Substitutions in a helical minibinder against a DUF4878 domain-containing protein

The surface that this binder covered on the DUF4878 domain-containing protein from Arachidicoccus soli was mostly helical, a long stretch of aliphatic and aromatic side chains with charged residues among them. Beside it lay a more polar helix and the edge of a strand. The binder was a 69-residue minibinder with two helices.

Target sequence: MCTFSNIQSFLKLSRKNISFLLTIAQGQTVLLLKAGISLFYSLEKAFKTLIMKKYLYICLSLFLMTSCGSDHYPSAENGLVASQYFVDACLKGDFKRAEFYILPDTANQQQLNRLKENYYKNSSDQRVEYRSANIIIEQDSVVNTNTEIITYKNSYDKIEHKLKATNKNGSWKIDVKYNENDKM

Starting binder sequence: DSLADLFKRYKQNRLNIEDKKDQLDEVEQKVAEEGPSEESNKEINRLTKLITKFMIMAVKLMIKILAAL

Predicted structure:
Amino acid sequence: MCTFSNIQSFLKLSRKNISFLLTIAQGQTVLLLKAGISLFYSLEKAFKTLIMKKYLYICLSLFLMTSCGSDHYPSAENGLVASQYFVDACLKGDFKRAEFYILPDTANQQQLNRLKENYYKNSSDQRVEYRSANIIIEQDSVVNTNTEIITYKNSYDKIEHKLKATNKNGSWKIDVKYNENDKM
Amino acid sequence: DSLADLFKRYKQNRLNIEDKKDQLDEVEQKVAEEGPSEESNKEINRLTKLITKFMIMAVKLMIKILAAL
Repeated sequence: MCTFSNIQSFLKLSRKNISFLLTIAQGQTVLLLKAGISLFYSLEKAFKTLIMKKYLYICLSLFLMTSCGSDHYPSAENGLVASQYFVDACLKGDFKRAEFYILPDTANQQQLNRLKENYYKNSSDQRVEYRSANIIIEQDSVVNTNTEIITYKNSYDKIEHKLKATNKNGSWKIDVKYNENDKM
Repeated sequence: DSLADLFKRYKQNRLNIEDKKDQLDEVEQKVAEEGPSEESNKEINRLTKLITKFMIMAVKLMIKILAAL
């Protein structure tokens, strides 16, 4: 009962936090940004407390894990999210998931197949390193309302790449033909 | 997405927030030493937009993680 009330309070605070962050994006002042960061850290502290309480409650319940994952791939709401989902899938060698995030045409499928082939030419030790790599975003250039160019690197090989993300009916997809590199 | 995948995505967003915050601190130090410029203003705008996007994404991931627990 108290845990349920705390989650509802967290959701209300989360919505207010998101609203404030959207206002900062419009205003573009460093002082407002620093206030937004402070509010974000406060929200993160509450989040960590709620997670600790939920784990403690589950342990007291004595039974198997109660979390349930979804098999559905989430749609990407912007080019940055689409790029992170796509690159993460490629680094993990999950090319079925990566395929969900590319533009559905033959040329993009062929480029994805080349990426998959090159991924498996790496040694198993190299593939472990790629799976553990972080995605570092260097730039998110908004070309227009339906097109973003994302510049990123992974923390293992640190090679810079560019991706073209395109809005397809509210779901952002990657044009892999834009990326002529055989590695991610 | 599995719970482990949600936590990994959350962690990746947190790393990008801290990386861009460190870059912002560096740009602000340069502005304090050399004064503002067109280049520094553009970099501050870029970093502000990135940090804000990552924070929004991280909050959305917090919500998804709590719902999956």

All the structures and binding outcomes described here came from computation, and none was measured. Each round made one or more substitutions in the best binder so far, called the reference, and was judged against it. Substitutions always refer to the binder, and target residues are marked as such.

Round 1 made L66Y, near the end of helix 2, and was predicted to impair binding. Leucine had nestled among target F10, F47, L50 and I51. Of these, tyrosine kept only L50, and it reached instead to target K54, where a hydrogen bond involving the backbone formed. The larger, more polar ring probably fitted this hydrophobic cluster poorly. The starting design remained the reference.

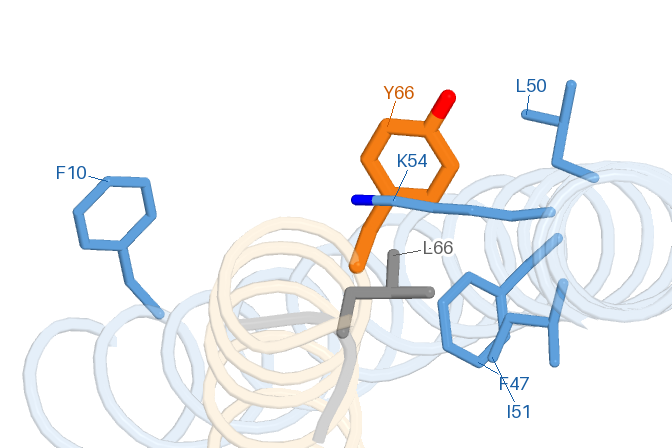
L66Y with target F10, F47, L50, I51 and K54, showing the old side chain in gray, the new one in orange and target residues in blue. Here and below, any dashes link polar atoms that lie close in one sampled model; the text follows the consensus of the predictions, so the two can differ.

Round 2 made R9M in helix 1, and predicted binding was improved. Arginine had lain against target Y85 and hydrogen bonded to it. Methionine gave up the bond but stayed against the ring and also touched target D88. Binder D1 gained a salt bridge to target R97, and binder K8 no longer sat near the like charge of target K92. An uncharged, flexible chain may have suited a region already holding several positive charges. R9M was carried forward.

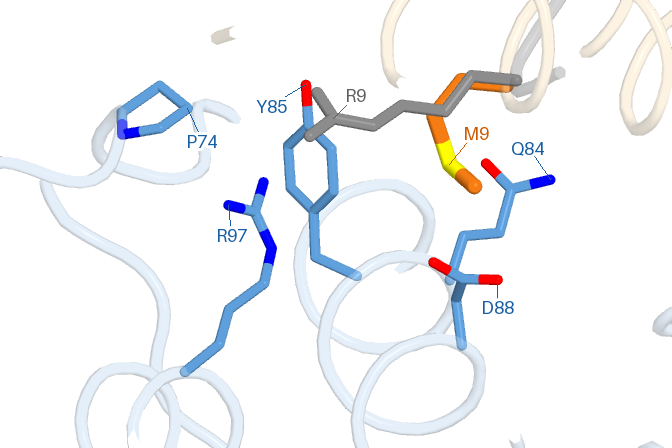
R9M with target Q84, Y85, D88 and R97.

In round 3, E28L in helix 1 gave a predicted loss. The glutamate had formed a salt bridge with target K34, which leucine traded for contact with target V30. That hydrophobic contact apparently did not make up for the charge pair, and E28 was retained.

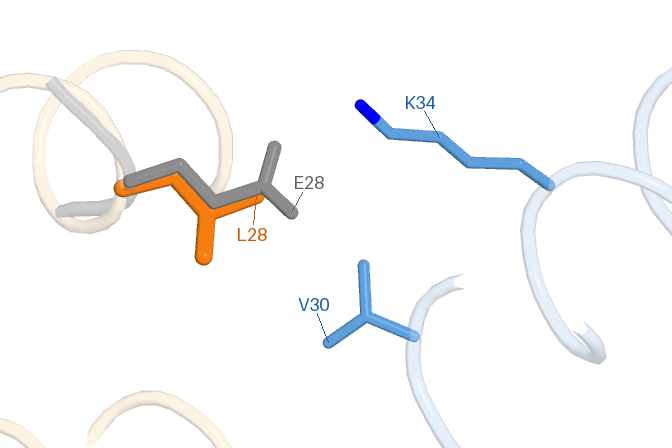
E28L beside target V30 and K34.

Round 4 tried I63L in helix 2, with predicted binding essentially unchanged. Isoleucine had touched target L11 and S14, whereas leucine touched F10 and S14. The two isomers seemed to cover this patch about equally well, and the reference stayed as it was.

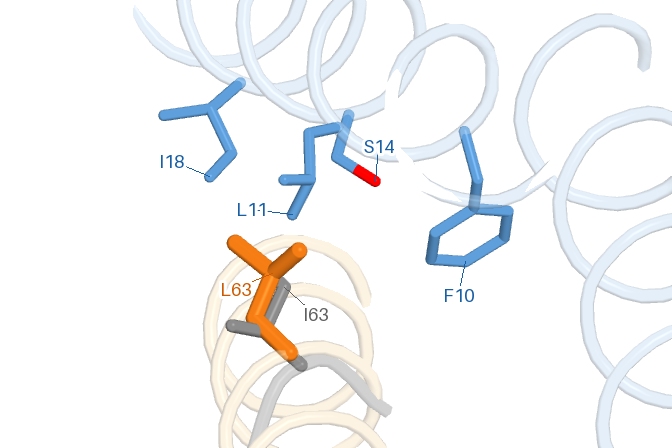
I63L with target F10, L11, S14 and I18.

Round 5 combined E18D and E28I in helix 1 with K60R in helix 2, and the variant was predicted to bind more weakly. The shorter aspartate lost the hydrogen bond from binder E18 to target Y41. Isoleucine at 28 met target V30 instead of pairing with K34, although binder D25 picked up that lysine. Arginine at 60 preserved a salt bridge to target E77, while several helix 2 residues lost touch with target L21. The blame could not be assigned to any one substitution, and all were dropped.

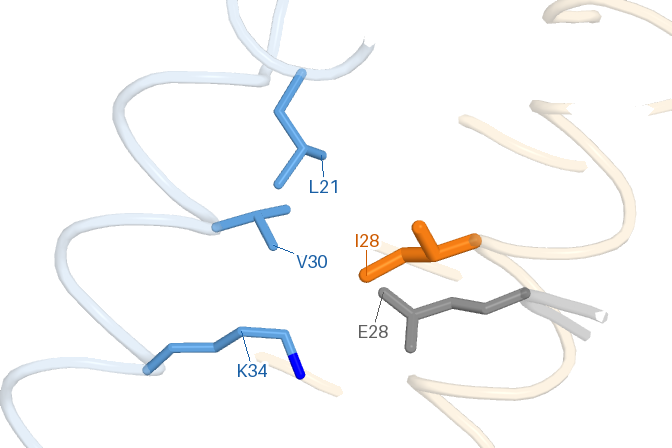
E28I with target L21, V30 and K34.

E28Y, in round 6, was predicted to be deleterious and was not kept. Tyrosine only grazed target V30, and the salt bridge to target K34 disappeared. With no other contacts changing, this was the clearest suggestion that the charge pair mattered.

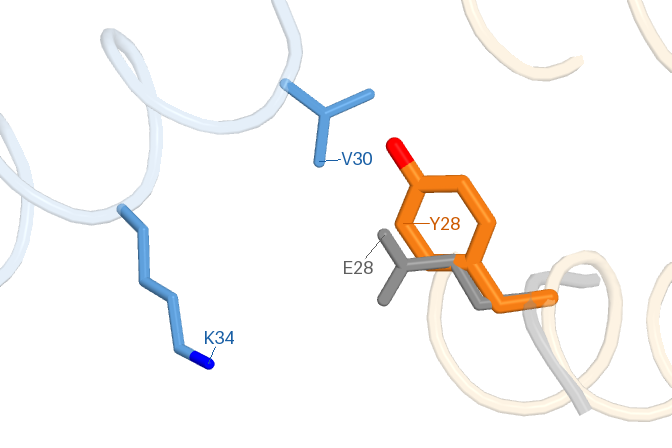
E28Y near target V30 and K34.

Round 7 made A58L in helix 2, which was predicted to impair binding severely. Both alanine and leucine rested against target F40, so the larger side chain found no new partner. Elsewhere a few contacts formed, and binder K60 lost its salt bridge to target E77. These changes hardly explained so large an effect, but there may have been too little room for leucine beside the ring. Alanine stayed.

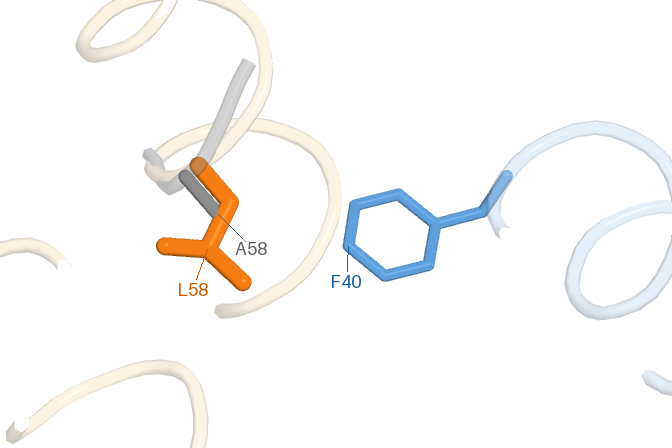
A58L next to target F40.

Round 8 brought together N13I in helix 1 with T48V and F54L in helix 2, and predicted binding was reduced. Isoleucine at 13 made firmer contact with target Q84, and valine at 48 added target Q28, T29 and V30 to the existing contact with L33. Leucine at 54, however, lost the phenylalanine's contact with target I137 and only brushed L80. Binder K8 also lost its salt bridge to target D88. Either loss could have contributed, and the set was discarded.

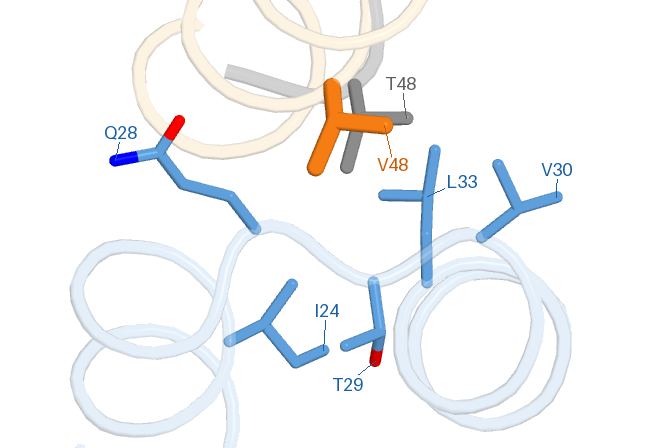
T48V with target Q28, T29, V30 and L33.

With M62R in helix 2, round 9 produced a large predicted loss. Methionine had lain among target F10, F40, L43, E44 and F47. Arginine hydrogen bonded to the backbone of F40 and still touched F40, E44 and F47, but lost F10 and L43. Placing a charge in this largely hydrophobic pocket probably cost far more than a hydrogen bond could repay, even with an acid nearby. M62 was retained.

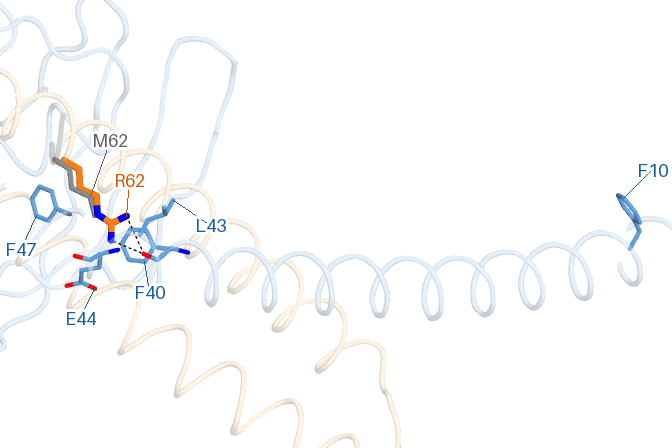
M62R among target F10, F40, L43, E44 and F47.

Round 10 tested I17L in helix 1, and it was predicted to bind more weakly. Both side chains contacted target F40, and the small rearrangements elsewhere offered no clear explanation. The branching of isoleucine may simply have fitted the ring better. The reference was unchanged.

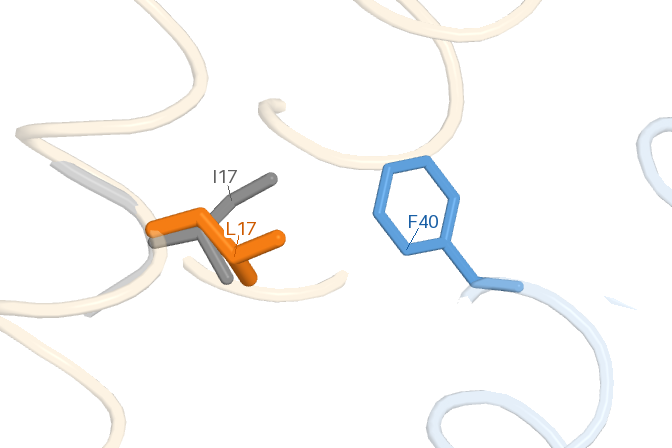
I17L beside target F40.

Round 11 made D1E at the N-terminus and was predicted to improve binding. Aspartate had touched target P74, hydrogen bonded to Y85 and formed a salt bridge with R97. Glutamate kept the P74 contact and the hydrogen bond, lost the salt bridge, and lay against Y85 as well. Binder K21 also came into contact with target Y41. The extra methylene may have allowed a better fit against Y85, and D1E joined R9M in the reference.

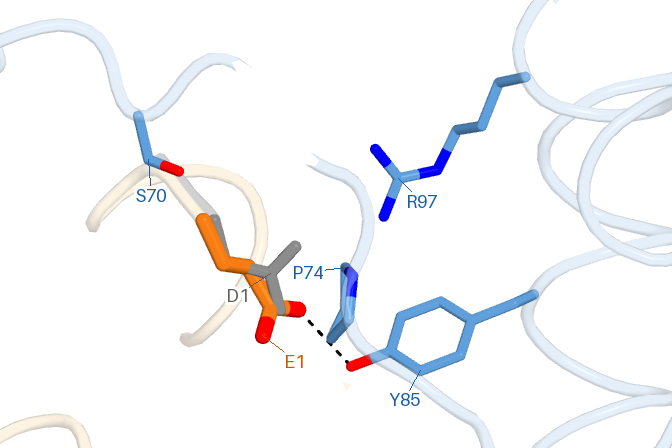
D1E with target P74, Y85 and R97.

Round 12 combined Q12M in helix 1 with V59I and L61N in helix 2, for a predicted gain. Glutamine at 12 had hydrogen bonded to the backbone of target I135, whereas methionine lay across target Q84, D88 and I135. Isoleucine at 59 kept valine's partners, target S14, I18, F40 and L43, and perhaps filled the space more completely. Neither residue at 61 made lasting contact with the target. Nearby, binder M9 shifted toward target V81 and Q84, and binder N13 hydrogen bonded to Q84. Better packing was a plausible cause, though no substitution was tested alone. All three were carried forward.

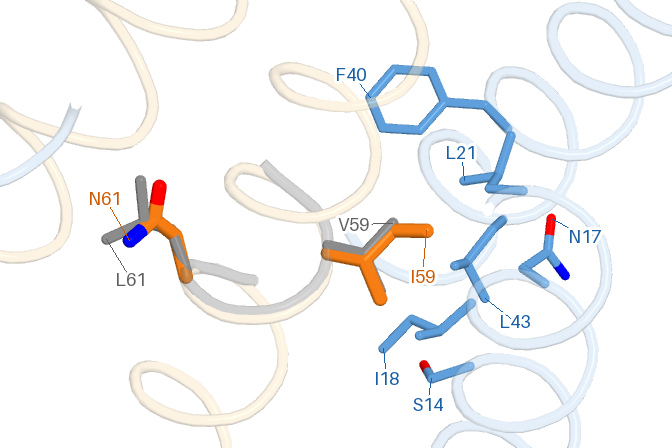
V59I and L61N with target S14, I18, F40 and L43.

Round 13 made L3F and E28P in helix 1 and L69K at the C-terminus, and together they were predicted to be deleterious. Position 3 moved from target M65 to Y55. Lysine at 69 gave up leucine's contact with target I58 and scarcely reached K54. Proline at 28 touched target V30, lost the K34 salt bridge and may also have strained the helix. The result agreed with the earlier rounds at 28 without isolating that position, and none of the three was kept.

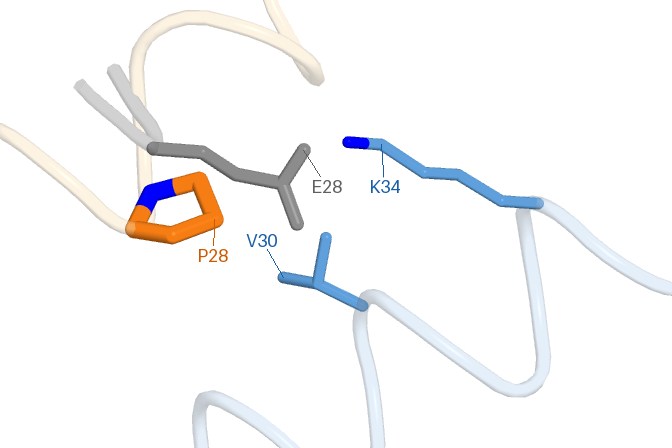
E28P near target V30 and K34.

N41R in helix 2, tried in round 14, was predicted to be neutral. Neither asparagine nor arginine held a persistent contact with the target, which probably explained the indifference. It was not adopted.

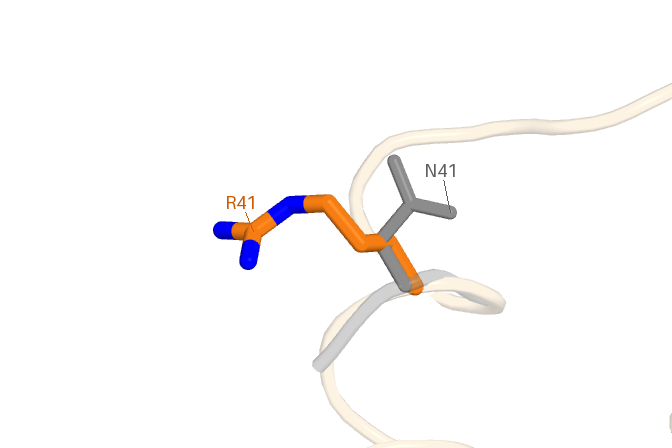
N41R, with no target residue close enough to be drawn.

Round 15 tried T48V on its own, and predicted binding was about the same. Valine kept the contact with target L33 and added Q28, which binder K49 also reached. This suggested that N13I or F54L had been responsible in round 8, although the reference had changed since then. Threonine stayed.

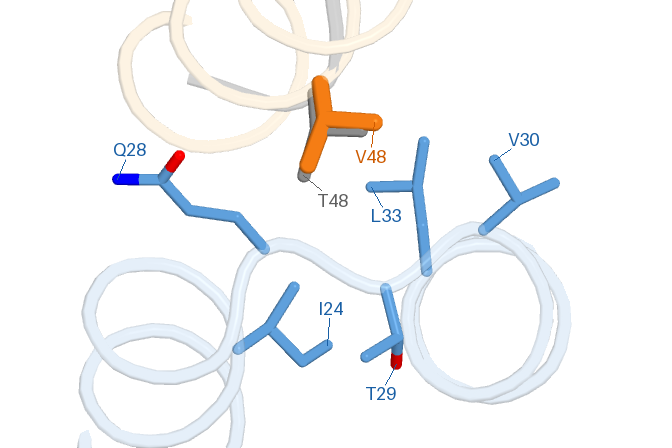
T48V with target Q28 and L33.

Round 16 made F7M in helix 1, with no appreciable change in predicted binding. Neither side chain engaged the target consistently, and no other contacts shifted, so the position appeared tolerant of this hydrophobic exchange. The reference kept F7.

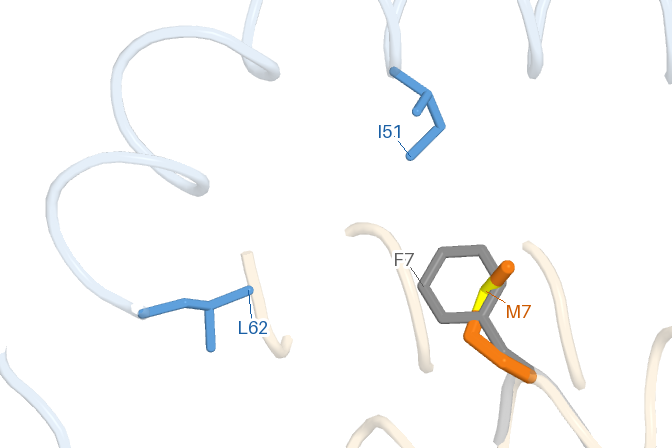
F7M with target I51 and L62.

In round 17, M55L in helix 2 left predicted binding unchanged. Methionine had spanned target L21, G36, I37 and F40, while leucine kept only I37 and F40. Binder I56 lost target L21 and L22, but binder N41 and I44 gained contact with target Q26. The gains may have offset the losses, and M55 was retained.

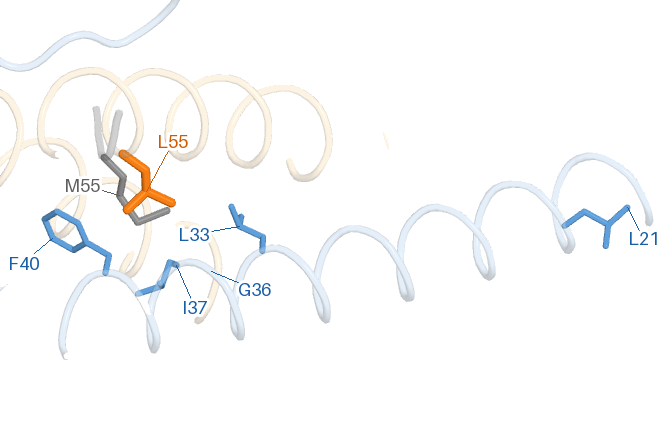
M55L with target L21, G36, I37 and F40.

Round 18 made K64P in helix 2 and was predicted to impair binding. Lysine had only skimmed target E77, and proline had no lasting target contact, so little was lost directly. Proline lacks the backbone NH that a helix needs, and it probably disturbed the segment carrying binder M62, I63 and L66. Consistent with that, I63 lost contact with target S14. The substitution was dropped.

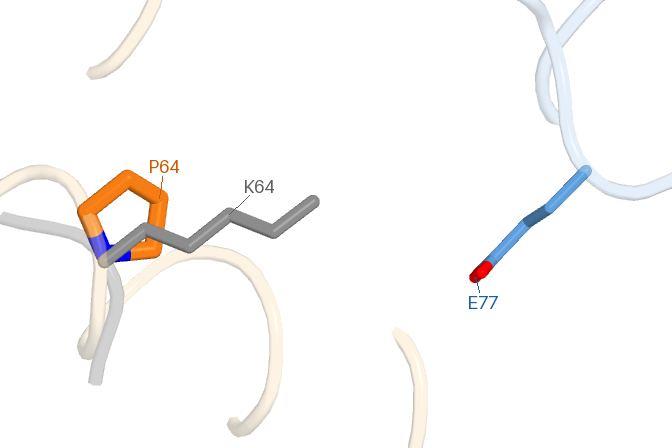
K64P near target E77.

The best design overall was the reference from round 12, carrying D1E, R9M, Q12M, V59I and L61N. It was predicted to bind much more tightly than the starting design, and its interface was modelled with confidence.

Final binder sequence: ESLADLFKMYKMNRLNIEDKKDQLDEVEQKVAEEGPSEESNKEINRLTKLITKFMIMAIKNMIKILAAL

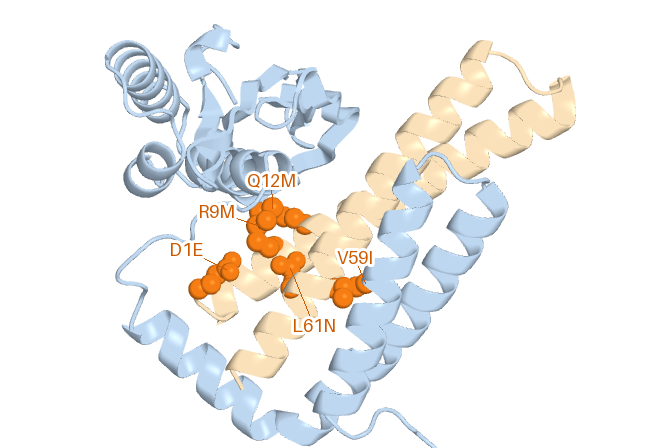
The whole final complex, with the target in pale blue, the binder in pale orange and side chains that differ from the start as orange spheres.

For this target, the predictions favored a closely fitted hydrophobic core around target F40 and F47. On the binder, that meant isoleucine at 17, a small alanine at 58, a branched aliphatic residue at 59, methionine at 62 and leucine at 66. Positions 55 and 63 also accepted leucine. Against target Y85 and its neighbors, they favored glutamate at 1 and methionine at 9, while methionine at 12 and isoleucine at 59 were supported only as part of a group.

Among the polar contacts, the predictions most clearly favored glutamate at 28, paired with target K34. The best design also kept binder K8 with target D88, R14 with target E44, E18 with target Y41, and N16 and K20 hydrogen bonded to the target strand's backbone, though none of these was changed alone. The choices to avoid were bulk at 58, a positive charge at 62, tyrosine at 66, leucine at 17, a residue at 28 that cannot pair with the lysine, and proline within the binding helices. Changes at 7, 41 and 48 made little predicted difference.